# Tuning a minibinder against a bacterial PD-(D/E)XK nuclease domain protein

The target is a bacterial PD-(D/E)XK nuclease domain-containing protein, and the sequence used here may represent just one domain of it. The site consists mainly of two helical stretches and nearby loops, with a mixture of nonpolar and charged side chains. The binder is a 93-residue miniprotein that faces this site with its third and fourth helices.

Target sequence: MPLTGTQYANLIASYVVHNFGHRGITVYREVYLGKTIIGKNRRLDILILEEQTRVAMGLECKYQDTAGTADEKIPYALADMEQLDMPVCLVYAGKGWSGGILHMLRASPLAAYCEPDGDSLAPSDQTRELDAALAMTFKWWDLVVRGKSPFTIGKKA

Starting binder sequence: FRELLREVESLPPDREIALRFFKRMRKEFRSTPMRDPELKKEFEKMFDMLERMYKEAKNEKNVKLFIAAMAALLRALVLVEDDEAAEAAEENQ

In silico complex, binder last:
């Protein structure tokens, strides 16, 4: 299903609000951070702020369903994001990415695949990378250890 | 490429050092066979992009950006090496 870039960013924002809004976070769209090294305005698609701790995470959302010009921007985006002095994640989906770009995205610690179902907004295997990035950033350790038993000395499974 | 990835993480933000590293990195890439020739073409385009970033890397901030982009590409190359090794192991079973 093809989405516009704005529609995808709204889908991701909706997903985060729906599944994690109860954890004391607020989601903002289109947040200005200043200029890139080439003088263009840098605007995050999403800023997530945890209200009590004031920890924040920025999301850049990239969707490409068919081959296009977004491929050319990924190496720059990843490098630029690494220079930011805050937690950031490039969130991506769609089937239009070239193999080289997919390898860059899969290899990057700053990238997470996420394609929520637009009707349910339910967590799934298609959202697990973003869920993990959020949990690590905001210290939602209950999500990190979900399904695990505490270690016990001498116990065998 | 794994050794180059370890080295890039400690590069100082010096234009000349970064350029010498980029040349080593591109030379190793060109001498390394890749099972998928279309993927190798795509990586060559990414090296072309890095070269353009180098030409704009005239101050410390831009040199840091260039170094970060090299690290991102090295991570992708390491992933390809690991994938190709796993494919080779499966074919031998």

On the target, one helical stretch of the site runs from Asp71 to Gln83 and the other from Gly99 to Ala107. Loops contribute Ile37, Ile38, Ser98 and Pro109.

All structures and binding effects described here come from computation rather than measurement. Each design makes a substitution in the running best, initially the starting binder, and is compared with it.

## 1. A71K

Binder Ala71, on helix 4, has no steady contact with the target. Replacing it with lysine is predicted to strengthen binding.

Lys71 forms a salt bridge with target Glu82. The likely advantage is that a long, positively charged side chain reaches an acid that a methyl group cannot. A71K is carried forward into the running best.

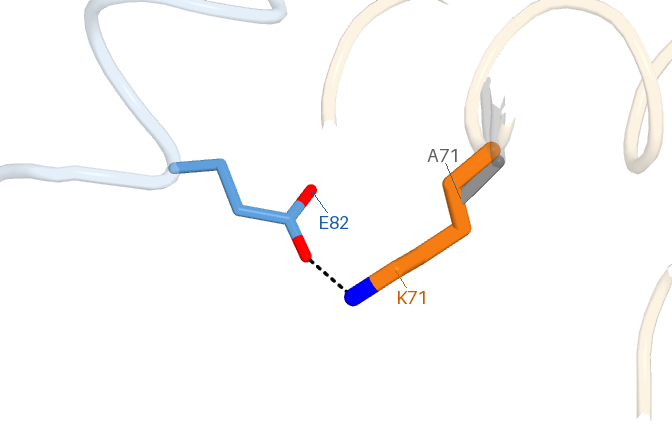
The A71K substitution beside target Glu82, with the old side chain in gray, the new one in orange and the target in blue. The close-ups each come from a single predicted structure, whose polar contacts are dashed; the text follows the consensus of the predictions, so the two can differ.

## 2. R75F

One turn along helix 4, binder Arg75 also forms a salt bridge with target Glu82, and it rests against target Ala107 and Pro109. With phenylalanine here, the design is predicted to bind far worse.

The variant cannot be placed reliably on the target, so its contacts are unknown. An aromatic ring offers packing surface but no charge, which suggests that losing the salt bridge is costly. The running best keeps Arg75.

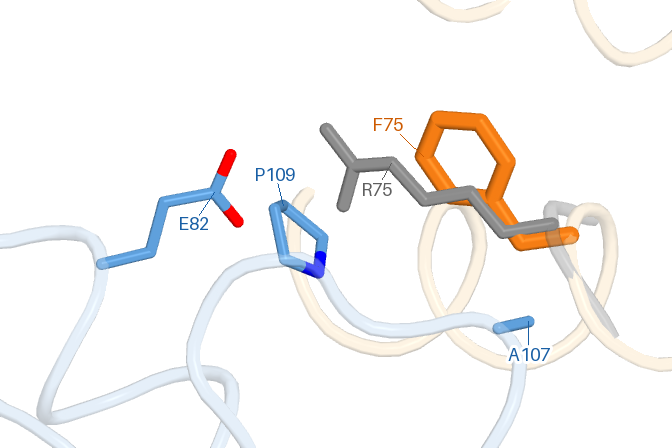
R75F shown with target Glu82, Ala107 and Pro109.

## 3. E42L

Binder Glu42, on helix 3, hydrogen-bonds to the backbone of target Gly99 and Gly100. Substituting leucine is expected to hurt binding severely.

No dependable model of the complex emerges, but general chemistry offers a possible reason. The two glycines begin a helix, where backbone NH groups lack their usual partners. A carboxylate can accept hydrogen bonds from these groups, whereas a leucine side chain cannot. The substitution is dropped.

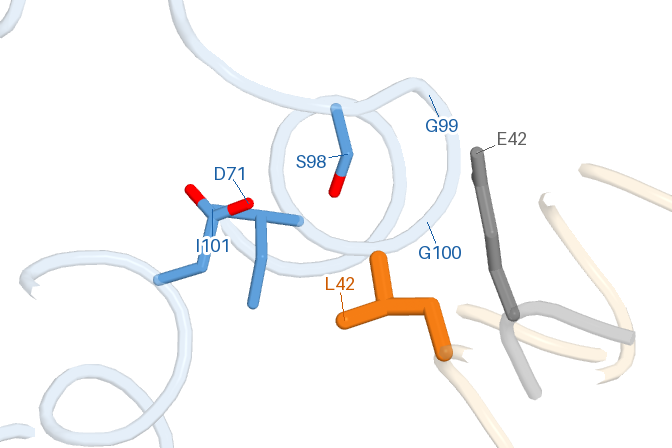
E42L shown with target Asp71, Ser98, Gly99, Gly100 and Ile101.

## 4. R75V

This design puts valine in place of binder Arg75, the residue that pairs with target Glu82 and lies against Ala107 and Pro109. The change is predicted to weaken binding greatly.

The bound arrangement is again too uncertain to supply contacts. A large aromatic residue and a small branched one both fare poorly, so the position probably depends on the charge and reach of arginine. The running best is unchanged.

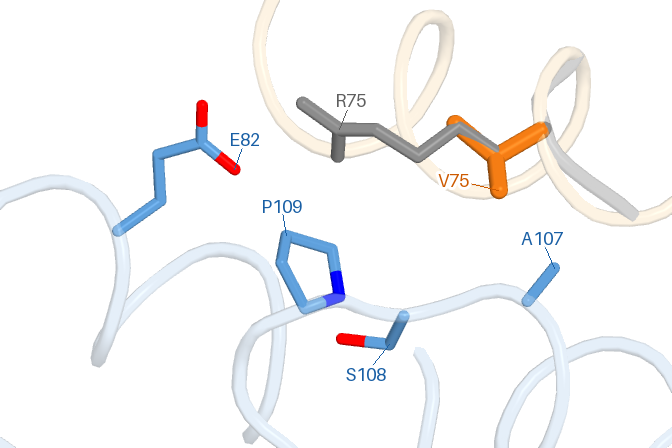
R75V overlaid on the earlier design's pose, with target Glu82, Ala107, Ser108 and Pro109.

## 5. E42D

Binder Glu42, which hydrogen-bonds to the backbone of target Gly99 and Gly100, is shortened by one methylene group to aspartate. The resulting design is predicted to bind better.

Asp42 retains the hydrogen bonds and also sits against Gly100. Unlike leucine, it preserves the carboxylate, and its shorter side chain may give up less freedom than glutamate does on binding. The running best now carries E42D/A71K.

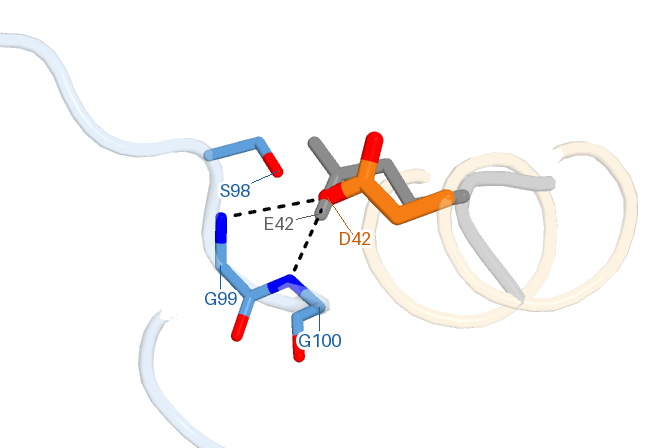
E42D shown with target Ser98, Gly99 and Gly100.

## 6. M46Q

Binder Met46, on helix 3, lies against target Gly100 and Met104. Glutamine has a similar length but ends in a polar amide. This substitution is expected to hurt binding.

Gln46 touches target Ile101 and Met104 but no longer Gly100. Nearby, binder Phe43 gains contact with target His103, while binder Asp42 and Met49 lose their packing against target Gly100 and Pro75, respectively. A plausible cost is that the amide sheds water to enter largely nonpolar surroundings. Glutamine is not retained.

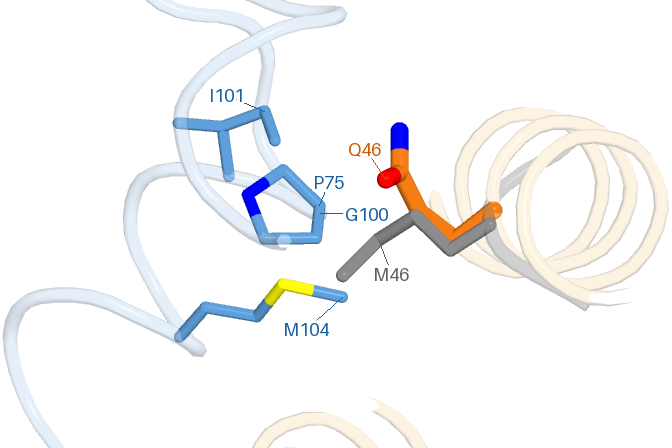
M46Q shown with target Pro75, Gly100, Ile101 and Met104.

## 7. D83S

Binder Asp83, on helix 4, makes a salt bridge with target Arg106. When it becomes serine, the binder is predicted to bind much worse.

Ser83 makes no lasting contact with the target. Being short and neutral, it cannot replace the charge pair, which probably secures this end of the interface. Asp83 stays.

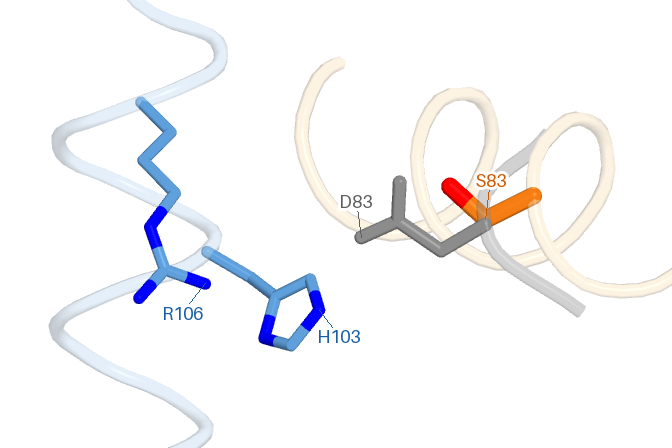
D83S shown with target His103 and Arg106.

## 8. M53A

Binder Met53, on helix 3, rests against target Tyr76. Trimming it to alanine is predicted to weaken binding.

Ala53 still touches Tyr76, but binder Leu65 loses its own contact with that residue. Methionine may therefore both cover the tyrosine and support the packing of its neighbours in the binder. The running best keeps Met53.

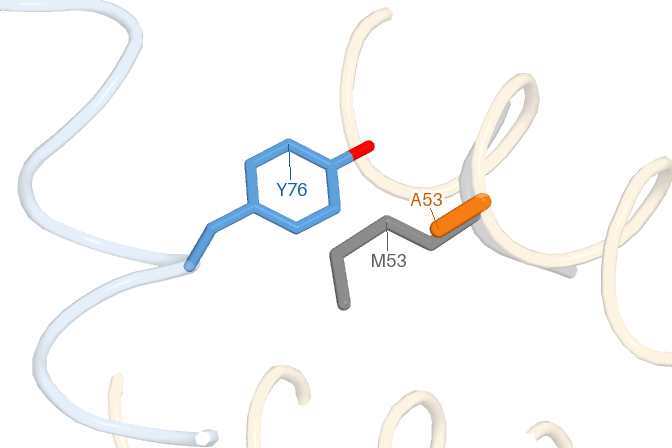
M53A shown with target Tyr76.

## 9. M46I

Binder Met46, in contact with target Gly100 and Met104, now becomes the branched, nonpolar isoleucine. This design is predicted to bind far better.

Ile46 keeps those contacts and adds target Ile101. Binder Phe43 gains contact with target His103, and binder Asp42 loses its packing against Gly100. Glutamine produces these same shifts and also reaches Ile101, so they cannot explain the gain alone. More likely, a compact, less flexible hydrocarbon suits the whole patch formed by Gly100, Ile101 and Met104. The running best becomes E42D/M46I/A71K.

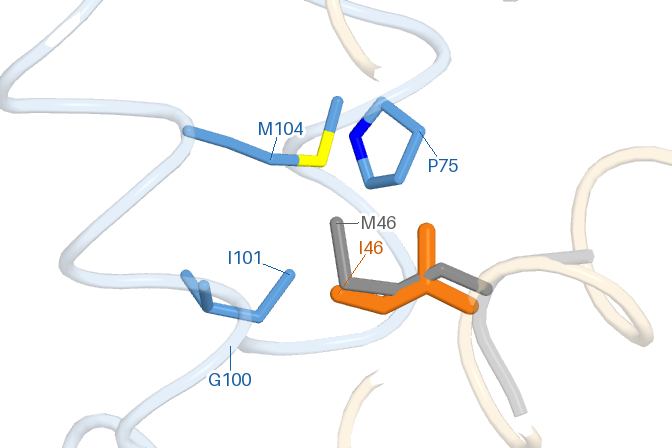
M46I shown with target Pro75, Gly100, Ile101 and Met104.

## 10. D42Y

Tyrosine replaces binder Asp42, the hydrogen-bond partner of the target backbone at Gly99 and Gly100. The substitution is expected to hurt binding badly.

Tyr42 lies against target Ser98 and Gly99 without those hydrogen bonds. Elsewhere, binder Ala68 and Arg75 gain contacts with target Glu82 and Ala107, respectively, and binder Leu65 loses touch with target Ile38. Together with the leucine result, this suggests that packing cannot stand in for a carboxylate at the start of the target helix. Asp42 is retained.

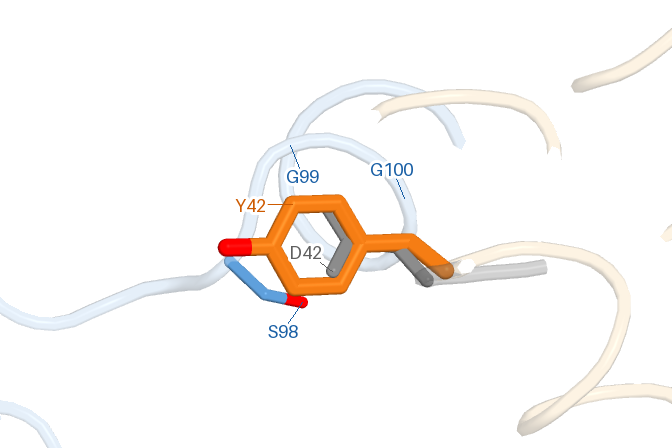
D42Y shown with target Ser98, Gly99 and Gly100.

## 11. N62H

Binder Asn62, on helix 4, touches Ile38 in a target loop. Changing it to histidine leaves predicted binding about the same.

His62 touches Ile38 as well, and either polar side chain seems able to provide this contact. With no clear gain, the running best keeps Asn62.

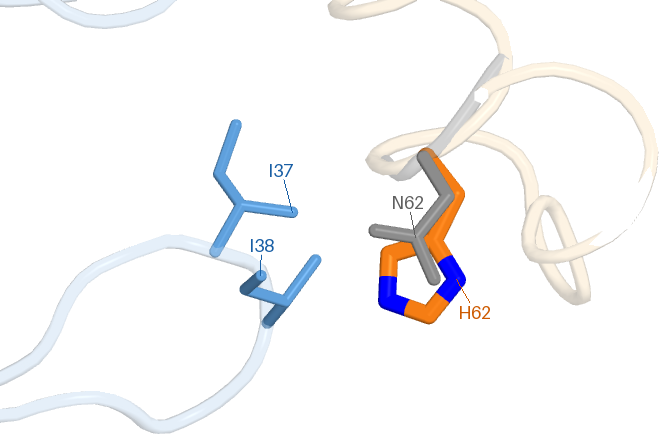
N62H shown with target Ile37 and Ile38.

## 12. A69H

Binder Ala69, on helix 4, only grazes target Pro75, Ala79 and Met104. A histidine at this position is predicted to weaken binding sharply.

His69 presses against target Pro75, Tyr76 and Ala79 and hydrogen-bonds to the Tyr76 backbone. Binder Arg75 gains contact with target Ala107, while binder Ala72 loses contact with target Leu78. These contacts alone do not explain the result. One possibility is that a bulky, polar ring crowds a place where the helices approach closely. Ala69 stays.

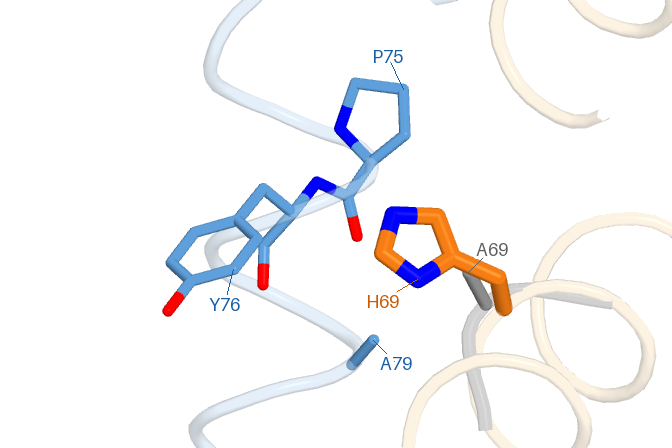
A69H shown with target Pro75, Tyr76 and Ala79.

## 13. L39Q

Binder Leu39, on helix 3, sits against target Gly99 and His103. The design with glutamine here is predicted to bind worse.

Gln39 forms a hydrogen bond to His103 but gives up the packing of leucine, and binder Leu65 loses contact with target Ile38. The new bond must compete with water and probably does not repay the lost nonpolar contact. The running best retains Leu39.

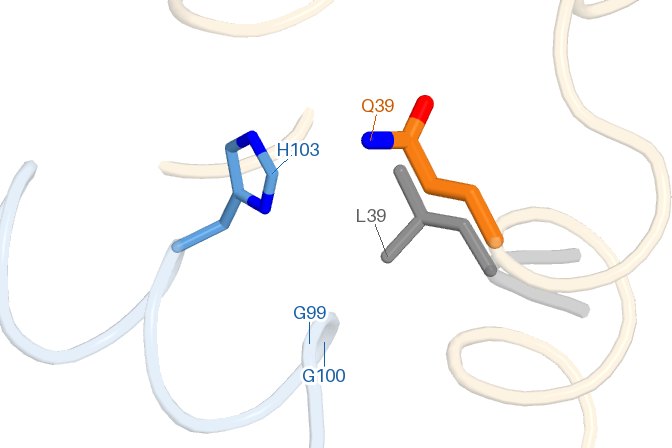
L39Q shown with target Gly99, Gly100 and His103.

## 14. L73Q

Binder Leu73, on helix 4, makes only marginal contact with target Met104. Exchanging it for glutamine is expected to hurt binding.

Gln73 now rests against Met104, and binder Ala72 shifts from target Leu78 to Met104. The contacts give no clear cause. Leucine may help hold the binder's own helices together, a role for which a polar amide is less suited. Leu73 is kept.

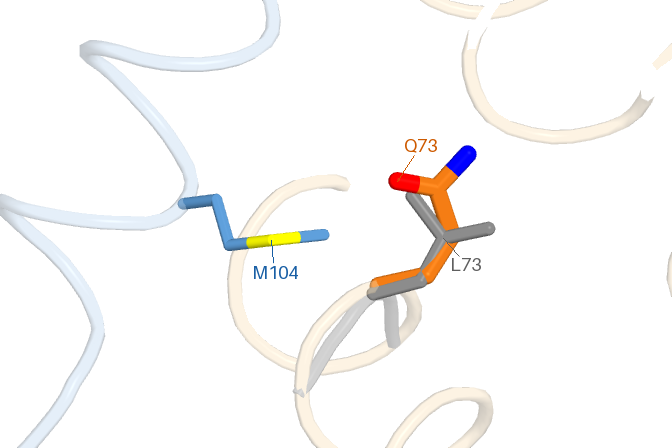
L73Q shown with target Met104.

## 15. K64T

Binder Lys64, on helix 4, brushes target Ile37 and Gln83. With threonine in its place, binding is predicted to be essentially unchanged.

Thr64 retains only a faint contact with Gln83, so neither side chain appears to contribute much to the interface. The substitution is not carried forward.

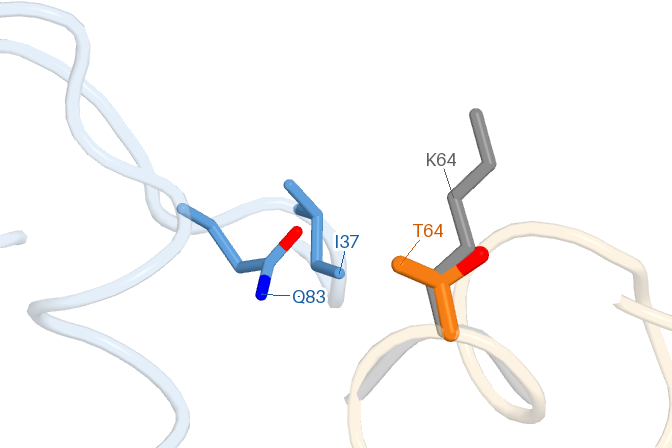
K64T shown with target Ile37 and Gln83.

## The best design and what the target favors

The best design overall carries E42D/M46I/A71K. It is predicted to bind far better than the starting binder, and its interface is modelled with confidence.

Final binder sequence: FRELLREVESLPPDREIALRFFKRMRKEFRSTPMRDPELKKDFEKIFDMLERMYKEAKNEKNVKLFIAAMKALLRALVLVEDDEAAEAAEENQ

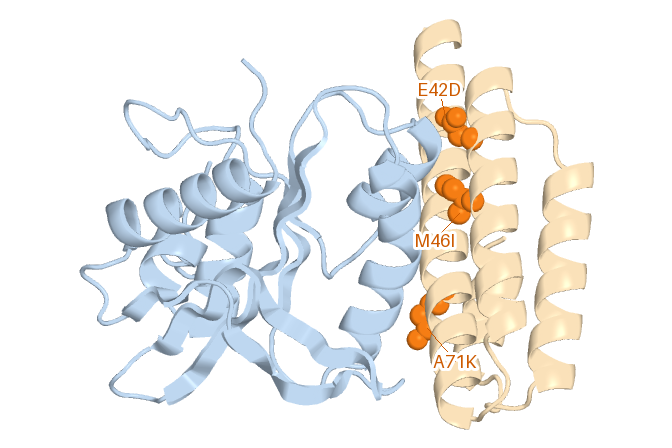
The whole final complex, with the target in pale blue, the binder in pale orange and the side chains of E42D/M46I/A71K as orange spheres.

The predictions favor a nonpolar interface bordered by well-placed charges. Binder position 42 calls for a carboxylate, preferably aspartate, to meet the target backbone at Gly99 and Gly100. Binder Lys71 and Arg75 supply positive charge to target Glu82, and binder Asp83 pairs with target Arg106.

For packing, the predictions favor isoleucine at binder position 46, against target Gly100, Ile101 and Met104. They also favor keeping binder Leu39 beside target His103 and binder Met53 beside target Tyr76. Binder Phe43, Leu65, Ala76, Leu79 and Val80 extend the modelled nonpolar surface, although no substitution tests them. Binder positions 62 and 64 tolerate the alternatives tried.

Within the binder, the predictions argue against removing the charge at positions 42, 75 or 83, placing glutamine at 39, 46 or 73, and trimming Met53 to alanine. They also favor a small residue at position 69, where alanine does much better than histidine despite touching the target only lightly.